Q: The target is a YheO-like domain-containing protein from Gammaproteobacteria: MDLLDQRPFDQTDFDILKSYEAVVDGLAMLIGSHCEIVLHSLQDLKCSAIRIANGEHTGRKIGSPITDLALRMLHDMTGADSSVSKCYFTRAKSGVLMKSLTIAIRNREQRVIGLLCINMNLDVPFSQIMSTFVPPETPDVGSSVNFASSVEDLVTQTLELESPSKK

The starting minibinder is: SMEEKKEKIRRLKKLIRDAIEELQKHAEDEEVRNGIELLEKNLEFLEKRTAEQISLNQIDAVIIMVRYVFEKFPEELKEVLENN

The two are predicted to dock like this:
Amino acid sequence: MDLLDQRPFDQTDFDILKSYEAVVDGLAMLIGSHCEIVLHSLQDLKCSAIRIANGEHTGRKIGSPITDLALRMLHDMTGADSSVSKCYFTRAKSGVLMKSLTIAIRNREQRVIGLLCINMNLDVPFSQIMSTFVPPETPDVGSSVNFASSVEDLVTQTLELESPSKK
Amino acid sequence: SMEEKKEKIRRLKKLIRDAIEELQKHAEDEEVRNGIELLEKNLEFLEKRTAEQISLNQIDAVIIMVRYVFEKFPEELKEVLENN
Repeated sequence: MDLLDQRPFDQTDFDILKSYEAVVDGLAMLIGSHCEIVLHSLQDLKCSAIRIANGEHTGRKIGSPITDLALRMLHDMTGADSSVSKCYFTRAKSGVLMKSLTIAIRNREQRVIGLLCINMNLDVPFSQIMSTFVPPETPDVGSSVNFASSVEDLVTQTLELESPSKK
Repeated sequence: SMEEKKEKIRRLKKLIRDAIEELQKHAEDEEVRNGIELLEKNLEFLEKRTAEQISLNQIDAVIIMVRYVFEKFPEELKEVLENN
């Protein structure tokens, strides 16, 4: 019976989903702890979350239920070829305001094999959000915090690093 | 194609109607009632729109939610799935 697309996932499906795990980790690291990111596999809809970053914000240990995400697909991903929802807003049971976005993950045959959900907690103190933008302290002048734009710039910056400073 | 899309929607509506009818036999269970409610929302969505008004993403979303109910009540809905 093909109507519900219950075919088992193949290795390509697993490889595609696996490739998104680093994206989950990387985006969570870049944006900060106020941003929950959940990767869902549609292989087993009763246990869909396979990667979670910063999962404490929804009051759920495993992120949003898959049926809530499918409802967002139904109402917020109305464009014919869009795999990305518009941003939408929700309130968790705790009253926390969240800004969210859902991404459909498809294989080559255009089967939806996963959903990636990004939830940004809007009730965190602004100072907490801003702390993610502050670069760490760096050693004085001997360490380049600026990216070199050419080999010549890199050589100049390296010679400055040979000044008496920490390695 | 539009014809394949129309047929898929028609088959989904029939599947959903049959599933609701079967699950009503077990409506004393709160989780079954929740499943029926989810199916009814999806059926209403499909019935209020022509095939041209329903995107492929919306069809996929309906399929995900209907699959969820079938995976939650596999024994109750086994024959419904087999007959569709």

A: All structures and binding effects here are computed predictions, not experimental findings.

Q: The first round tries D60->I/E71->K on binder helix 3. D60 pairs with target R106, and E71 touches target L45 near D44. Does this strengthen binding?

A: No, predicted binding gets far weaker, with no reliable pose. Losing the salt bridge may contribute.

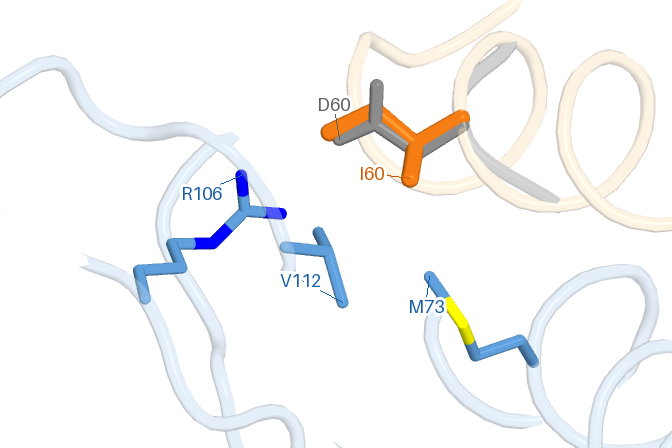
D60->I overlaid on the earlier pose by target R106 and V112, with old side chains gray, new ones orange and target residues blue. Here and below, any dashes link polar atoms that lie close in one sampled model; the text counts only contacts that most of the models share.

Q: Is Q58->I/E71->L an improvement? On helix 3, Q58 hydrogen-bonds to target L74's backbone, and E71 lies against target L45.

A: Yes, a predicted improvement, and it becomes the template. The binder shifts: I58 meets target T78, L71 keeps target L45, and binder K41 reaches target H75. The new seating may matter more than either side chain.

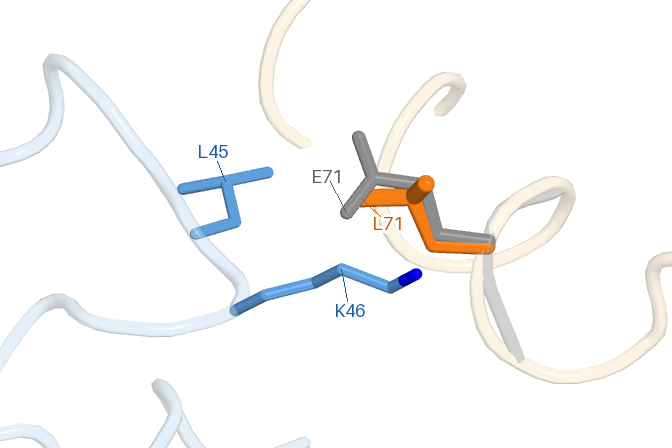
E71->L near target L45 and K46, with the old binder overlaid on the new pose.

Q: Gain, loss or no change from I58->Q/A61->E? I58 rests on target T78, while A61, a turn along, grazes target L74 and T78.

A: A predicted gain, giving the next template. Both new residues hydrogen-bond to target T78, and E61 forms a salt bridge with target R106. Glutamate plausibly supplies reach and charge that alanine lacks, though the replacements come together.

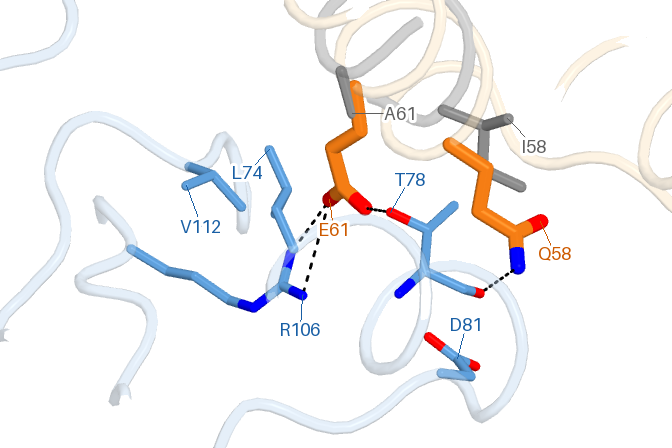
A61->E and I58->Q around target T78, R106 and V112.

Q: Would V66->A/R67->N leave binding unaffected? These helix 3 residues contact target L4, and R67 also hydrogen-bonds to target Q6.

A: No, predicted binding drops sharply. A66 loses contact, and N67 keeps a bond to target L4's backbone but misses Q6. Both may be too short.

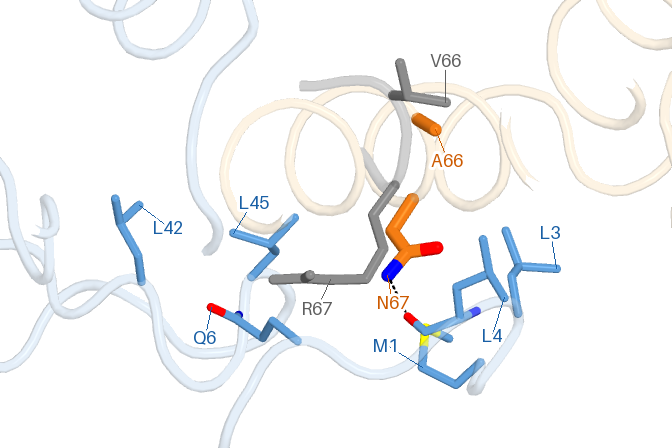
R67->N and V66->A beside target L3, L4 and Q6.

Q: Does E37->F/K41->L/K72->R push affinity up or down? On helix 2, E37 skims target R72 and K41 touches target H75. On helix 3, K72 pairs with target D68.

A: Far down, in the prediction. F37 lies against target R72 and L41 against H75, while the binder's new arginine forms no salt bridge. These contacts hardly explain so large a loss.

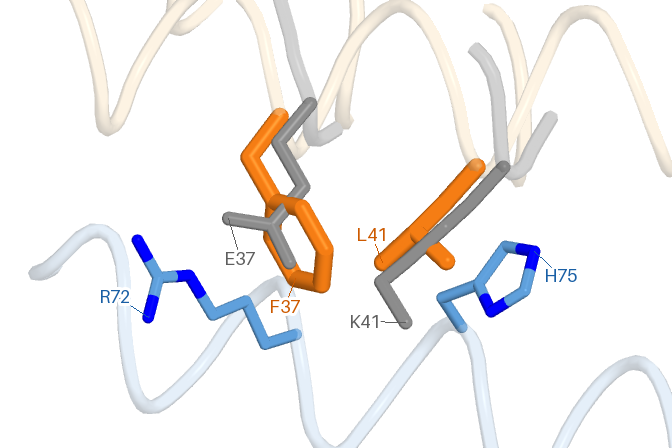
K41->L and E37->F by target R72 and H75.

Q: Does L71->Y/K72->T strengthen the hold? Late in helix 3, L71 touches target L45 and K72 pairs with target D68.

A: No, predicted binding stays roughly level, and the template stands. Y71 adds contact with target K46 and L45's backbone, while T72 gives up the salt bridge. The effects may cancel, or both be small.

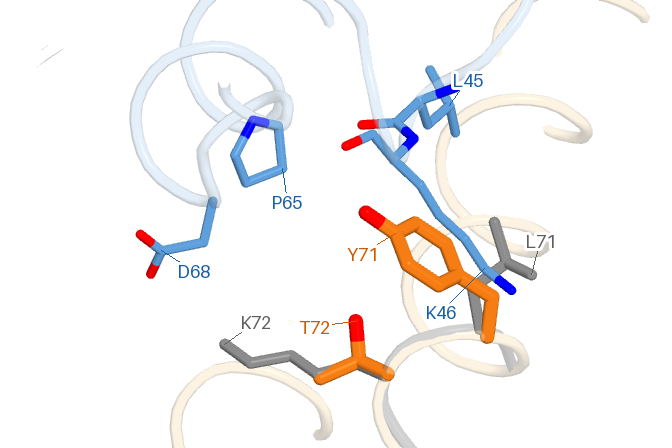
L71->Y and K72->T near target L45, K46 and D68.

Q: Is R11->K/F70->L better than the template? R11 on helix 1 rests against target L3, and F70 on helix 3 against target L4.

A: No, it's a predicted step backward. Both contacts persist, but binder V66 loses target L4. Smaller side chains may cover these leucines less well.

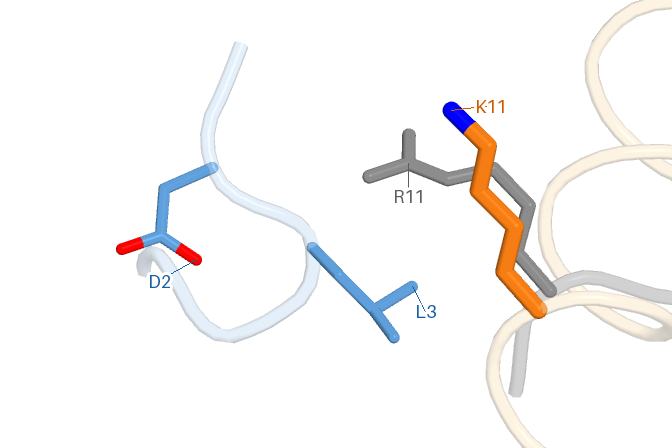
R11->K beside target D2 and L3.

Q: Gain, loss or no change from E61->D/M65->F? In mid-helix 3, E61 bonds to target T78 and R106, and M65 nestles against target L71, L74 and H75.

A: A predicted loss. D61 makes neither bond, and F65 loses target L71. Aspartate seems too short, and a rigid ring may fit less well than methionine.

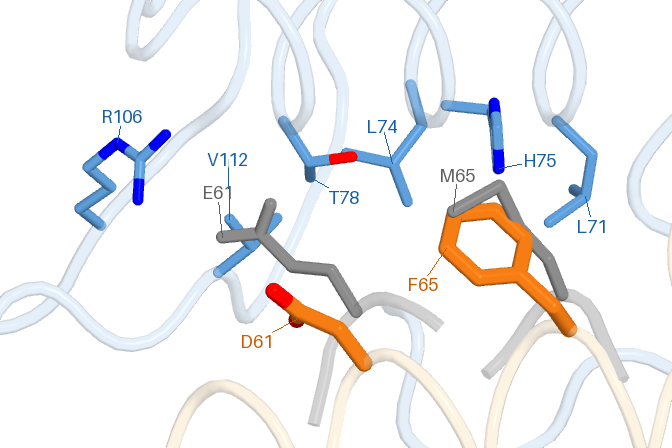
M65->F and E61->D among target L71, L74, H75, T78 and R106.

Q: Would E37->P/F45->E/E61->I leave binding unaffected? On helix 2, E37 brushes target R72 and F45 covers target T78 and G79. E61 pairs with target R106.

A: No, predicted binding falls steeply. P37 loses contact, E45 only grazes target H75, and I61 touches target L74 without the polar bonds. Proline may also distort the helix, so the cause could be shared.

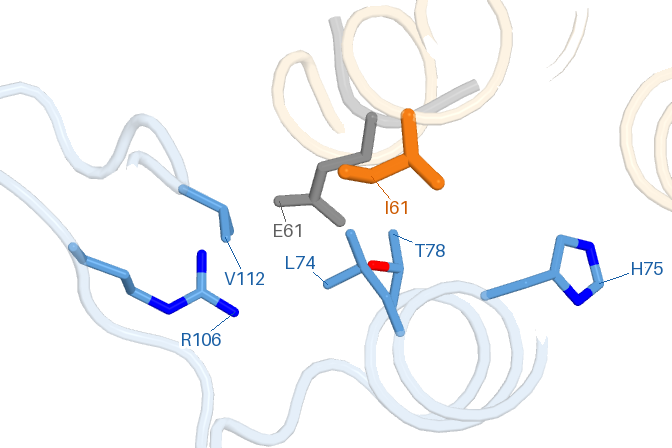
E61->I near target L74, T78 and R106.

Q: Which way does K8->R/N57->D/E61->Q move affinity? K8 on helix 1 touches target L3. On helix 3, N57 bonds to the target backbone at E109 and Q110, and E61 pairs with target R106.

A: Down, as modelled. R8 scarcely reaches target L3, and Q61 keeps hydrogen bonds but lacks the charge. D57 pairs with target R106, yet loses its backbone bonds and nears target D81, probably a poor trade.

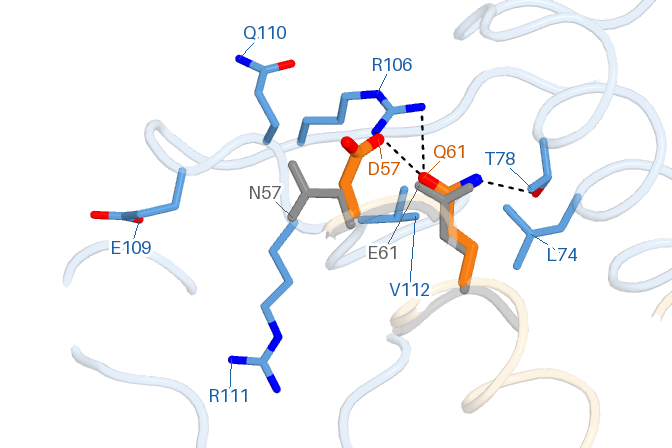
E61->Q and N57->D around target T78, R106, E109 and Q110.

Q: Does Q58->I/I64->K tighten binding? On helix 3, Q58 bonds to target T78's backbone and I64 sits against target L45.

A: No, predicted binding is much weaker, and no dependable pose emerges. An earlier template carries I58, so the likelier cause is lysine's charge on a hydrophobic patch.

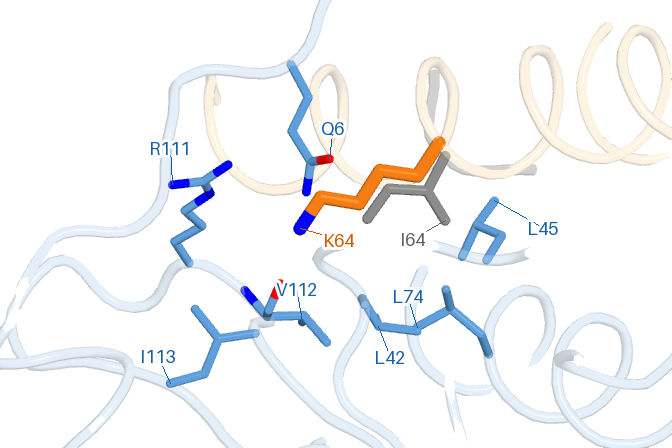
I64->K overlaid on the earlier pose near target L42 and L45.

Q: Is E37->F/N57->G an improvement? E37 lightly touches target R72, and N57 holds the target's E109–Q110 loop.

A: No, a predicted setback. F37 leans on target R72, and G57 lets go of the loop. Glycine has no side chain to bond with, while phenylalanine removes a charge suited to arginine; either could matter.

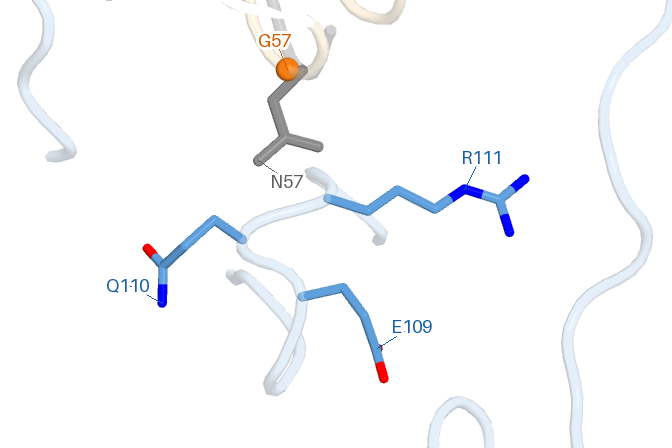
N57->G beside target E109, Q110 and R111.

Q: Gain, loss or no change from N34->E/Y68->K? N34 on helix 2 skims target D68 and R72. Y68 on helix 3 lies against target I66 and L71 and hydrogen-bonds to target D68.

A: A large predicted loss, without a trustworthy pose. Lysine probably cannot replace the ring's packing, and E34 may repel target D68.

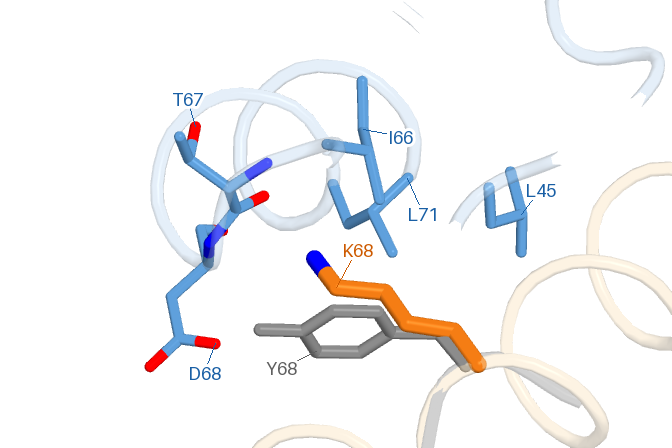
Y68->K overlaid on the earlier pose by target I66, D68 and L71.

Q: Would H26->Y/K41->L/L71->E leave binding unaffected? H26 on helix 1 has no lasting target contact, K41 touches target H75, and L71 touches target L45.

A: No, predicted binding rises, and this becomes the template. Y26 stays clear of the target, L41 rests on target H75, and E71 only brushes target L45 and K46. Leucine may suit the histidine ring, but it also appears in an earlier losing round, and the contacts leave the gain unexplained.

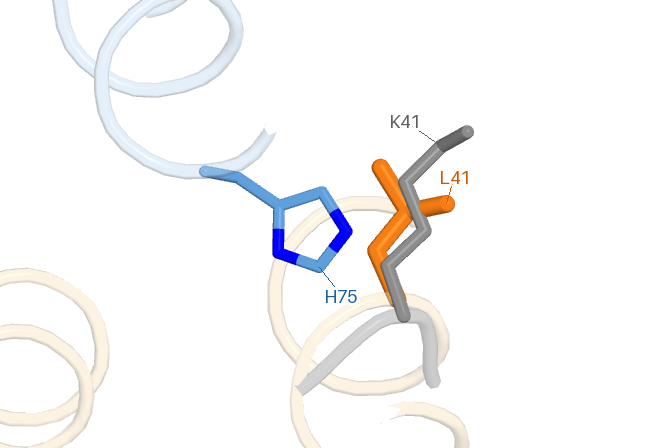
K41->L against target H75.

Q: Does E37->D/E61->K send affinity up or down? E37 now forms a salt bridge with target R72, as E61 does with target R106.

A: Well down, by prediction. D37 keeps its bridge, while K61 bonds instead to the target backbone at L74 and M77. A positive charge near target R106 is the likelier problem.

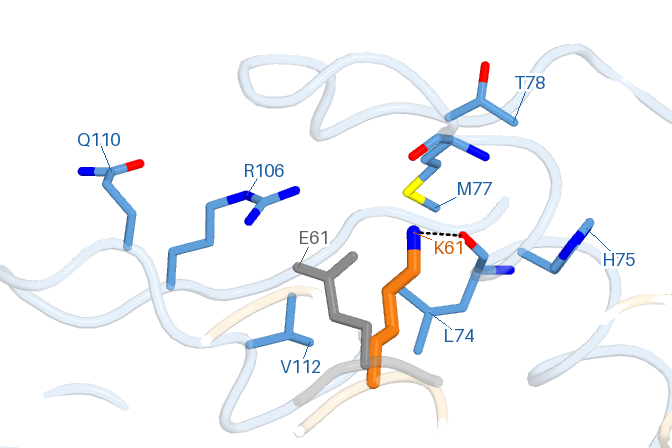
E61->K among target L74, M77, T78 and R106.

Q: Does R11->Y/R49->S strengthen binding? R11 touches target L3, and R49, in a binder loop, grazes target G79.

A: No, predicted binding weakens. S49 loses contact, and although Y11 still meets target L3, binder L15 no longer does. The ring may disturb the local packing.

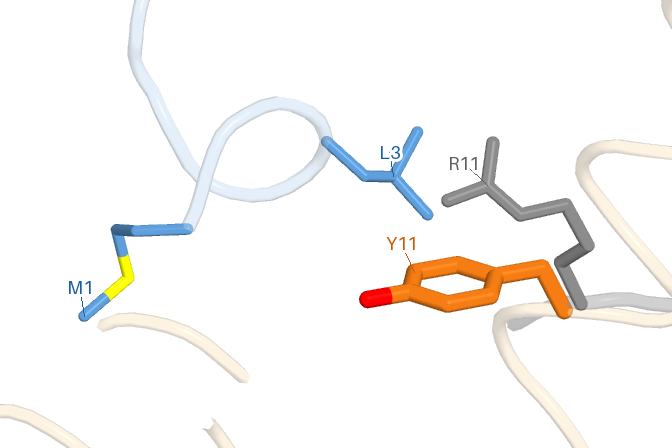
R11->Y near target M1 and L3.

Q: Is F45->W/M65->Y/Y68->Q an improvement? F45 covers target T78 and G79, M65 meets target L71, L74 and H75, and Y68 spans target L45, I66, D68 and L71.

A: No, it's a big predicted step backward, with no convincing pose. Larger side chains may crowd the target helix, while glutamine gives up aromatic packing.

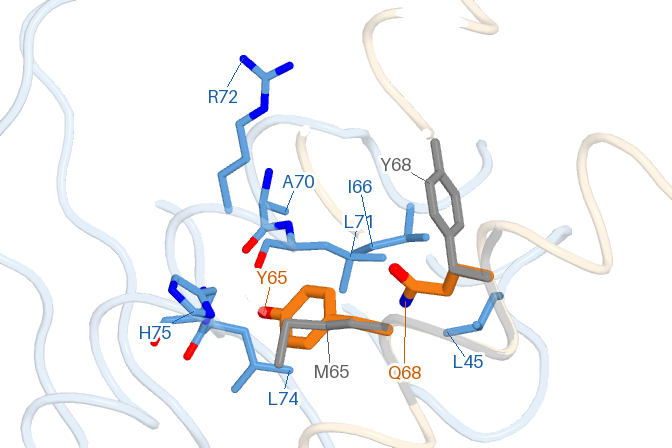
Y68->Q and M65->Y overlaid on the earlier pose near target I66, L71, L74 and H75.

Q: Which design comes out best?

A: The template from round 14, predicted to bind far better than the start. Its net replacements are H26->Y/K41->L/A61->E: SMEEKKEKIRRLKKLIRDAIEELQKYAEDEEVRNGIELLELNLEFLEKRTAEQISLNQIDEVIIMVRYVFEKFPEELKEVLENN

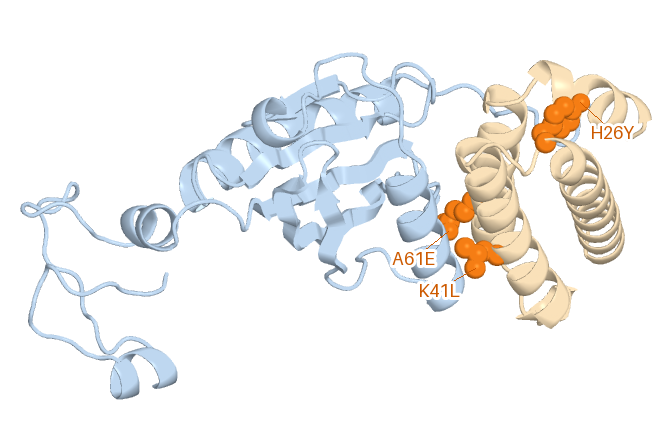
The final complex, with the target pale blue, the binder pale orange and side chains differing from the start as orange spheres.

Q: What does this target want from a binder?

A: The predictions favor a hydrophobic center with well-placed polar partners, though every round combines replacements, so individual roles are inferred. Binder E61 has the length and charge to bridge target T78 and R106, and every variant replacing it fares worse. Nearby, binder N57 and Q58 offer amides to the target backbone.

In the center, the favored binder residues are aliphatic I64, flexible M65 and aromatic Y68, with L41 and F45 covering target H75, T78 and G79. Binder R11, L15, I63, V66, R67 and F70 enclose target L3 and L4. An acid at binder position 37 suits target R72, while position 71 appears tolerant.

The predictions argue against lysine at binder positions 61, 64 or 68, rings at 65, and shorter side chains around target L4.